# Substitutions in a nanobody against a Sulfobacillus NIPSNAP protein

The target is a NIPSNAP domain-containing protein from Sulfobacillus.

Target sequence: MTRYIVEFRTNPGEGDKAMGLFRQMKEYFKNQHQKTLEVFYQAFGAPGTFQAVMDFESLAQLETLANAIRKDPAYQRLSDEARRVFTADSFSTSVYYQV

Starting nanobody, numbered sequentially rather than by an antibody scheme: QVQLQESGGGLVQAGGSLRLSCAASGNIFSDDSMGWYRQAPGKEREFVAAILVSGFANYADSVKGRFTISRDNAKNTVYLQMNSLKPEDTAVYYCASLFYDYWGQGTQVTVSS

All structures and outcomes here are computed predictions, untested by experiment.

## Mutant 1: F56I

According to the prediction, F56I binds about as well as the running best, the starting design. The binder's Phe56, in CDR2, rests against target Phe44, while isoleucine only grazes it. That ring contact appears dispensable, but the substitution is not kept.

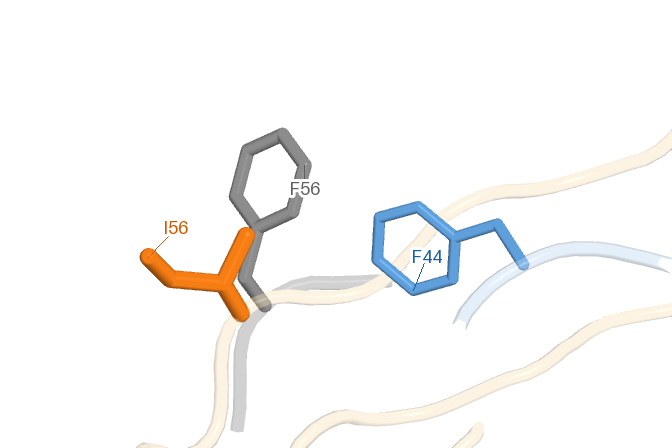
F56I beside target Phe44, with the old side chain gray, the new one orange and the target blue. Here and below, any dashes link polar atoms that lie close in one sampled model; a bond that most other predictions lack is treated as absent in the text.

## Mutant 2: I51F/F56I

The computed consequence of I51F/F56I is a large loss in binding. No reliable complex emerges. Since F56I alone is neutral, suspicion falls on the binder's position 51, where isoleucine hardly reaches target Phe44. A bulkier ring may disturb the base of CDR2.

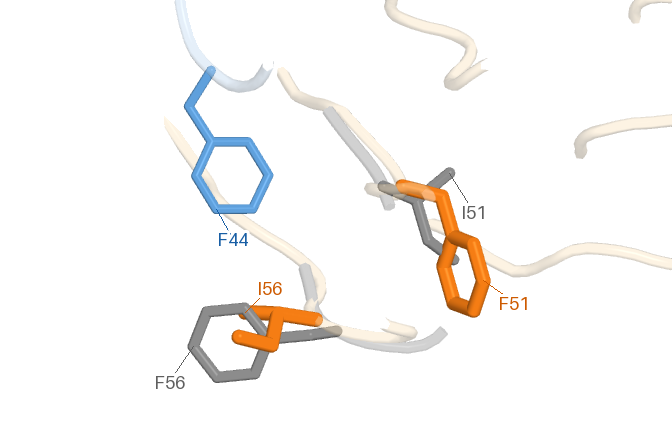
I51F/F56I laid onto the earlier design's pose, near target Phe44.

## Mutant 3: D32L/S97Y/F99I

D32L/S97Y/F99I is flagged as probably far looser than the running best. The binder's Asp32 and Ser97 lie at the fringe of the interface, whereas Phe99 in CDR3 nestles among target Met19, Phe22, Tyr41 and Phe50. The mutant cannot be placed reliably, and no single substitution can be blamed.

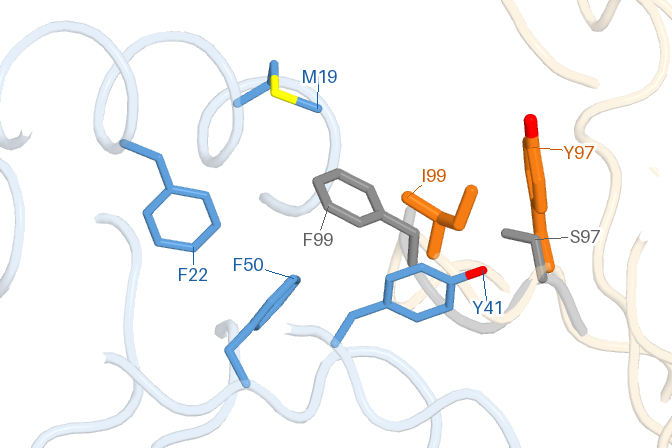
S97Y and F99I laid onto the earlier design's pose, with target Met19, Phe22, Tyr41 and Phe50.

## Mutant 4: S33A

For S33A, predicted affinity is lower than for the running best. The binder's Ser33, in CDR1, hydrogen-bonds to target Tyr41 and touches Ala43. Alanine lacks the hydroxyl, which may matter in this background, although the modelled complex is too uncertain to confirm it.

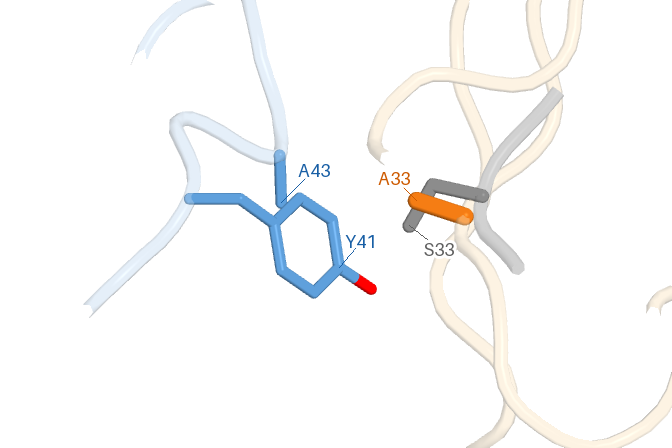
S33A with target Tyr41 and Ala43.

## Mutant 5: A57N/S97L/F99V

The A57N/S97L/F99V form is expected to grip the target far less tightly, and its placement is uncertain. The binder's Ala57 only brushes target Phe44. As in mutant 3, Ser97 grows while Phe99 becomes smaller and branched, so crowding and an underfilled hydrophobic patch are both possible causes.

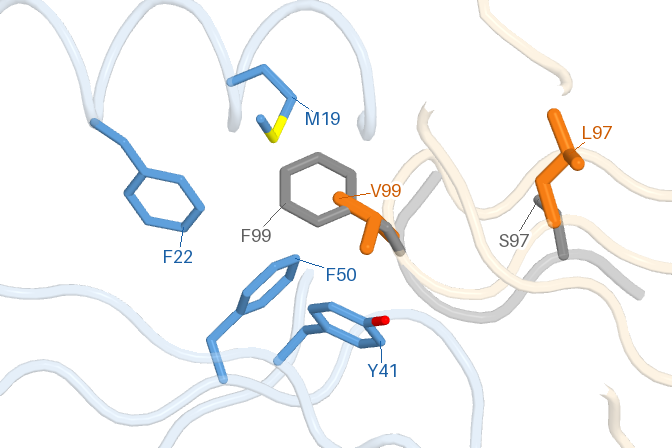
S97L and F99V with target Met19, Phe22, Tyr41 and Phe50.

## Mutant 6: S33A/N58R/D101H

According to the prediction, S33A/N58R/D101H binds far better, and it becomes the running best. The binder's Asp101 hydrogen-bonds to target Thr10 and touches Pro47 and Gly48. Histidine keeps these contacts, reaches Asn11 and Pro12, and adds hydrogen bonds to the backbone of Thr10, Gly13 and Pro47. Neighbouring binder residues Tyr100 and Tyr102 engage target Gly15 and Gly13, respectively.

The binder's Arg58 meets target Phe44 as asparagine did, while Ala33 gives up serine's hydrogen bond. His101 is the likeliest contributor, but this mutant does not isolate it.

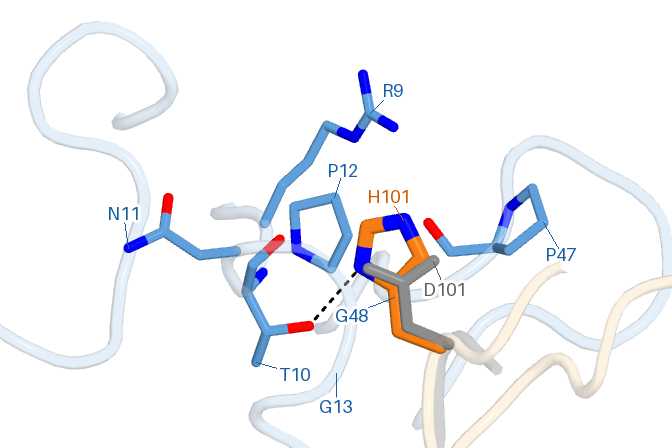
D101H with target residues Arg9 through Gly13, Pro47 and Gly48.

## Mutant 7: Y100T

Y100T brings a loss in computed binding. The binder's Tyr100 lies against target Gly15 and Asp16. Threonine preserves the backbone hydrogen bond to Gly15 but not the packing, and binder Tyr102 loses a hydrogen bond to Asp16. The broad ring seems useful for covering the target helix.

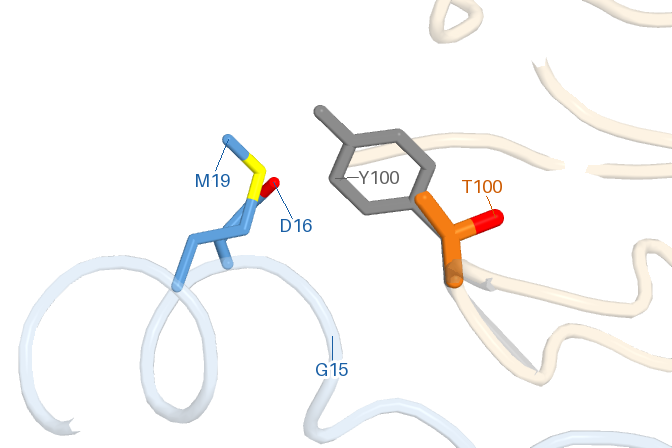
Y100T with target Gly15, Asp16 and Met19.

## Mutant 8: F99I/H101Y

F99I/H101Y is probably far looser than the running best, the prediction indicates. The binder's Ile99 falls short of target Phe22. Tyr101 occupies histidine's site but makes none of its hydrogen bonds, and binder Tyr100 comes away from target Gly15. Filling this site without polar pairing may be insufficient, though Ile99 could share the blame.

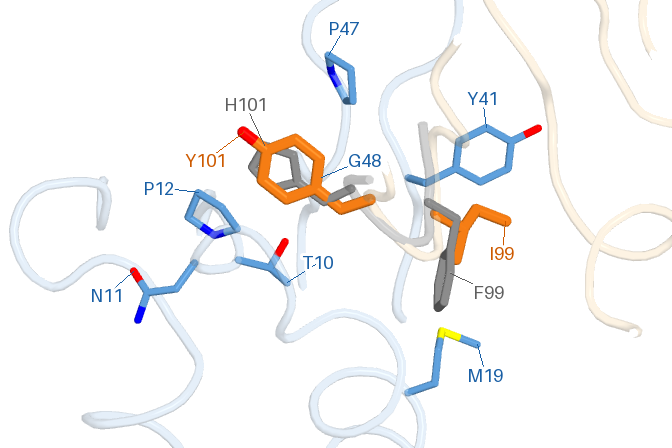
F99I/H101Y with target Thr10, Asn11, Pro12, Met19, Tyr41, Pro47 and Gly48.

## Mutant 9: L98N/F99L/H101N

Predicted affinity is lower for L98N/F99L/H101N. In the binder's CDR3, Asn98 trades leucine's packing against target Tyr41 and Ala43 for a hydrogen bond to the Ala43 backbone, and Leu99 misses target Phe22. Asn101 still bonds to the backbone of target Thr10 and Gly13 but loses histidine's other hydrogen bonds. The new polar contact apparently cannot offset these losses.

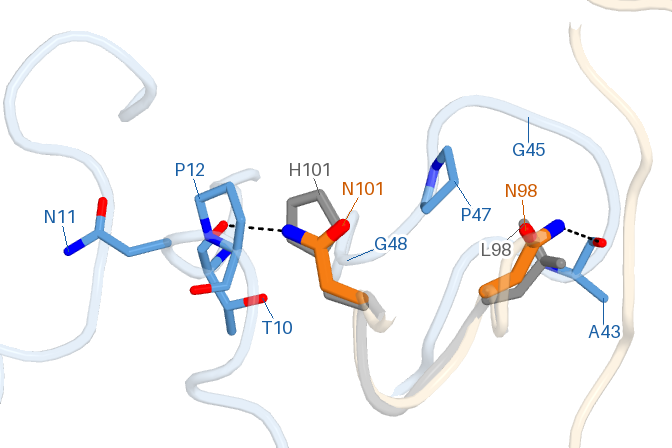
L98N and H101N with target Thr10, Asn11, Pro12, Ala43, Pro47 and Gly48.

## Mutant 10: A50I/R58L/L98N

The A50I/R58L/L98N form is modelled to hold the target far less tightly, with no dependable arrangement. The binder's Ala50 and Arg58 both flank target Phe44. Isoleucine might crowd that ring, while Asn98 again replaces a hydrophobic side chain, but the effects cannot be separated.

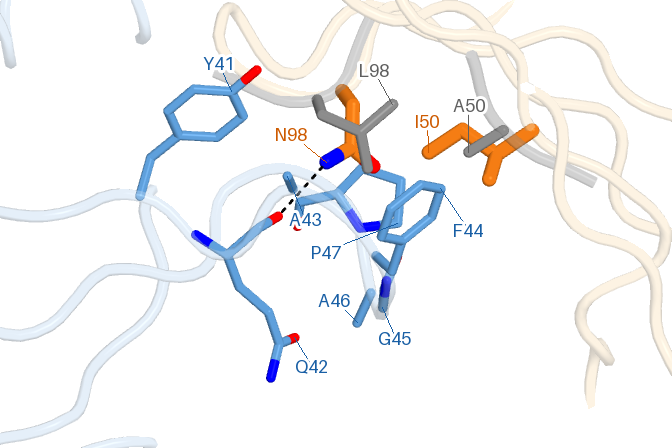
A50I and L98N along target residues Tyr41 through Pro47.

## Mutant 11: H101N

According to the prediction, H101N binds far worse than the running best. No convincing complex forms, supporting the idea that the binder's histidine ring and hydrogen bonds anchor it between target Thr10 and Pro47. The contacts do not explain why mutant 9 suffers less with the same substitution.

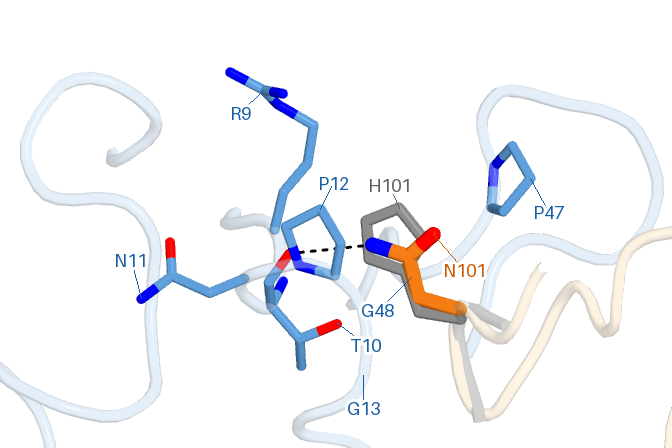
H101N with target residues Arg9 through Gly13, Pro47 and Gly48.

## Mutant 12: R58K/L98I/F99H

R58K/L98I/F99H makes little difference to computed binding and is not kept. The binder's Lys58 still meets target Phe44, and Ile98 reproduces leucine's contacts. His99 loses target Phe22 but retains Met19, Tyr41 and Phe50, suggesting that reaching Phe22 is optional.

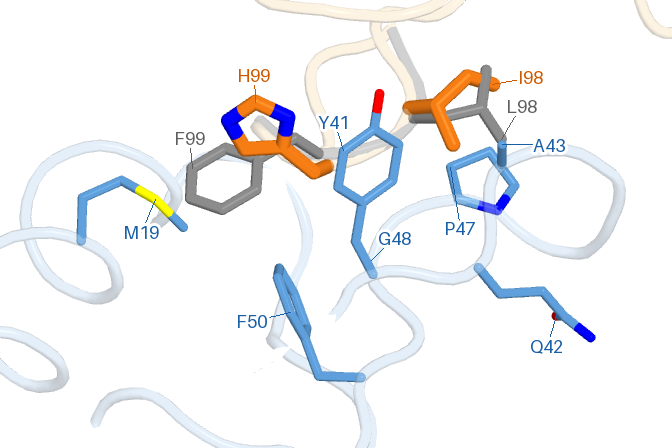
L98I and F99H with target Met19, Tyr41, Ala43, Pro47, Gly48 and Phe50.

## Mutant 13: D31Y/D32L/R58F

D31Y/D32L/R58F is flagged as probably much looser than the running best. The binder's two CDR1 aspartates only skim target Tyr41, and Arg58 lies against Phe44. Replacing these charged residues with hydrophobic ones leaves no credible complex, so the cause remains unresolved.

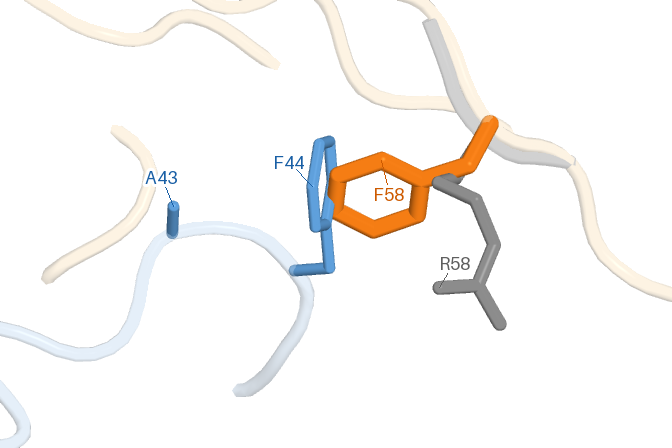
R58F laid onto the earlier design's pose, beside target Ala43 and Phe44.

## Mutant 14: F99M

F99M has higher predicted affinity and becomes the running best. The binder's Met99 gives up target Phe22 but keeps Met19, Tyr41 and Phe50, while binder Tyr100 gains contact with Met19. Flexible, unbranched methionine may fit this hydrophobic patch more comfortably. Similar contacts appear in mutant 12 without a gain, so they are not the whole explanation.

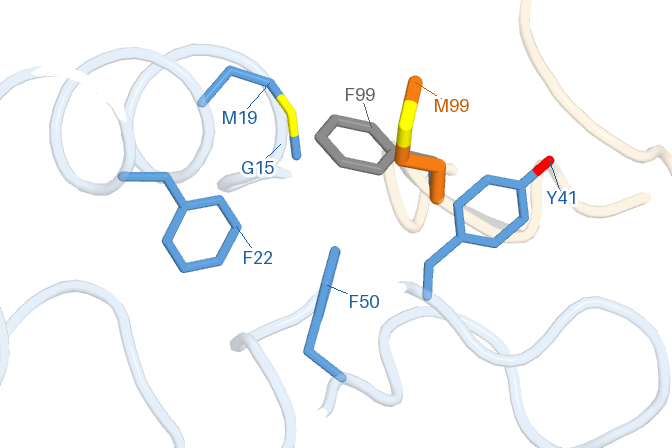
F99M with target Gly15, Met19, Phe22, Tyr41 and Phe50.

## Mutant 15: A33P

The A33P form is expected to grip far less tightly. In the running best, the binder's Ala33 touches target Tyr41 and hydrogen-bonds to it through the backbone. Proline, rigid and lacking an amide hydrogen, keeps only the packing. Binder Leu98 also loses Tyr41, suggesting that the disturbance spreads to CDR3.

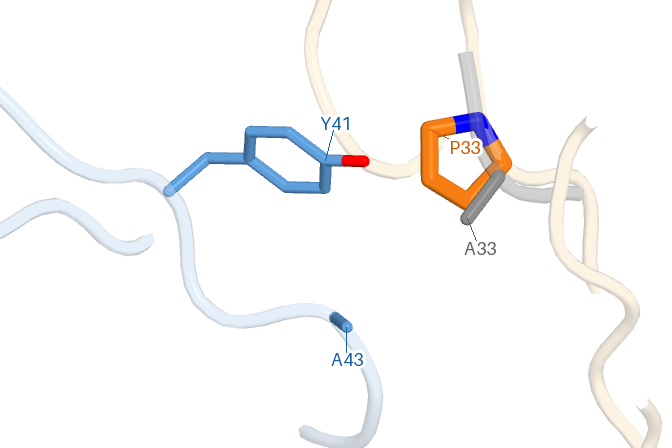
A33P with target Tyr41 and Ala43.

## Mutant 16: A33R

According to the prediction, A33R binds far worse. The binder's Arg33 adds hydrogen bonds to the backbone of target Gln42 and Ala43. Yet, as with proline, alanine's backbone bond to Tyr41 disappears, as does the contact between binder Leu98 and Tyr41. Bulk here may cost more than new bonds repay.

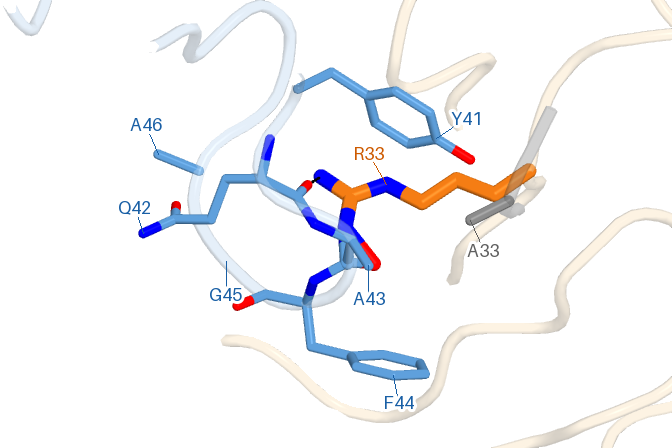
A33R along target residues Tyr41 through Ala46.

## Mutant 17: F56V/L98V

F56V/L98V brings a computed gain in binding and becomes the running best. The binder's Val98 keeps leucine's contacts with target Tyr41 and Ala43 and its backbone bond to Gly48. Val56 largely withdraws from target Phe44, while the binder's framework Phe47 now meets Phe44 and Gly45. Smaller side chains may let the surfaces settle together, even though binder His101 loses its bond to target Pro47. Neither substitution is isolated.

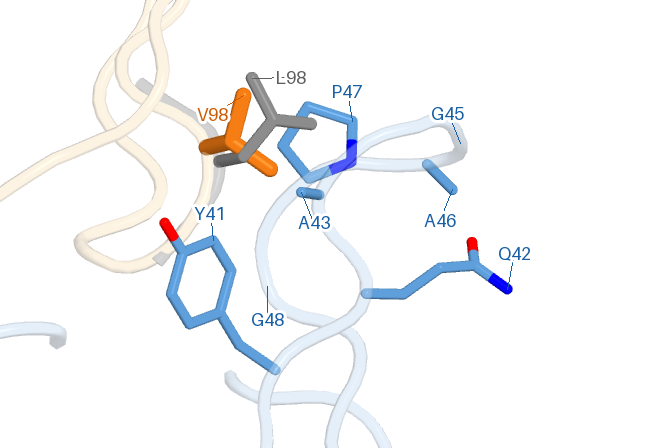
L98V with target Tyr41, Ala43, Gly45, Pro47 and Gly48.

## Mutant 18: A33T/R58I/Y100L

The prediction flags A33T/R58I/Y100L as probably looser than the running best. The binder's Thr33 hydrogen-bonds to target Tyr41, and Ile58 still touches Phe44. However, Leu100 misses target Asp16, and binder Phe47 loses its contacts with Phe44 and Gly45. Either loss could contribute.

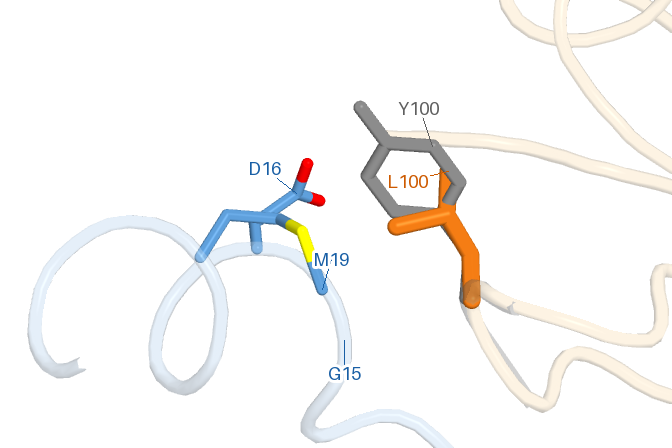
Y100L with target Gly15, Asp16 and Met19.

## Mutant 19: L52N/R58Y/Y100I

Predicted affinity is far lower for L52N/R58Y/Y100I. The binder's Asn52 and Tyr58 both maintain contact with target Phe44, though asparagine offers it a less hydrophobic surface than leucine. Ile100, like Leu100, misses target Asp16. These modest contact changes do not explain the size of the drop.

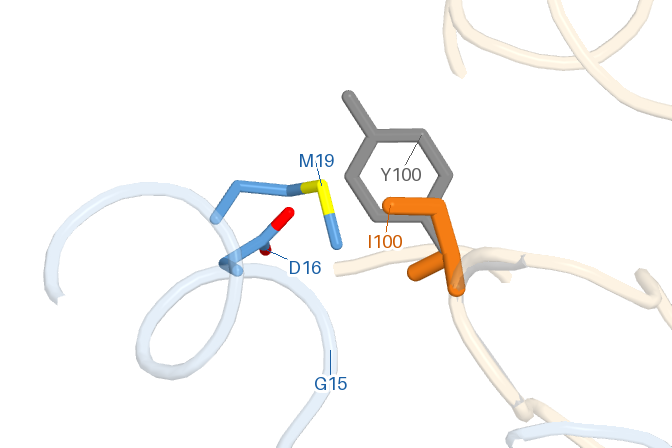
Y100I with target Gly15, Asp16 and Met19.

## The final design and what the target wants

The best design overall is mutant 17, which carries S33A/F56V/N58R/L98V/F99M/D101H. It is predicted to bind far better than the starting nanobody, with a confidently modelled interface.

Final sequence: QVQLQESGGGLVQAGGSLRLSCAASGNIFSDDAMGWYRQAPGKEREFVAAILVSGVARYADSVKGRFTISRDNAKNTVYLQMNSLKPEDTAVYYCASVMYHYWGQGTQVTVSS

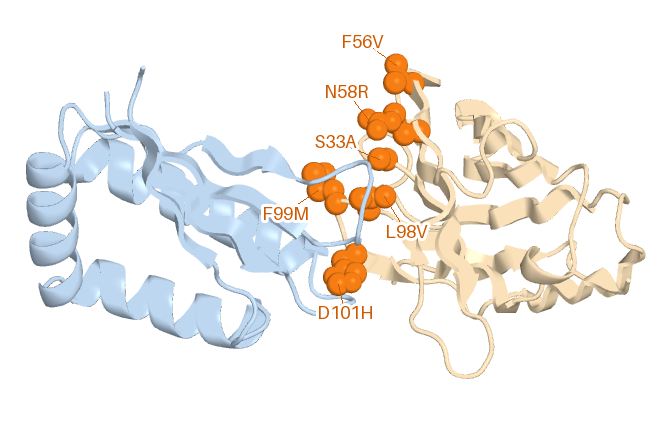
The whole final complex, with the target pale blue, the binder pale orange and side chains that differ from the start as orange spheres.

The predictions favor an interface led by the binder's CDR3: a compact hydrophobic residue at 98 against target Tyr41 and Ala43, methionine at 99 against Met19, Tyr41 and Phe50, and tyrosine at 100 across Gly15, Asp16 and Met19. Histidine is preferred at 101, where it both packs and hydrogen-bonds along the target's Thr10 loop. Binder Tyr102 adds contacts with target Gly13 and Asp16.

Target Phe44 is cradled by binder Phe47, Ala50, Leu52 and Arg58, while binder Tyr37, Ala96 and Trp103 meet target Pro47. The binder's position 56 needs no aromatic ring. At 58, long basic side chains appear tolerated, whereas hydrophobic or aromatic replacements occur only in losing combinations.

The predictions favor keeping binder position 33 small, although alanine succeeds only alongside other substitutions. They argue against proline or arginine there, threonine at 100, asparagine at 101 and, less directly, phenylalanine at 51. An added hydrogen bond is no guarantee of better predicted binding when neighbouring packing is lost.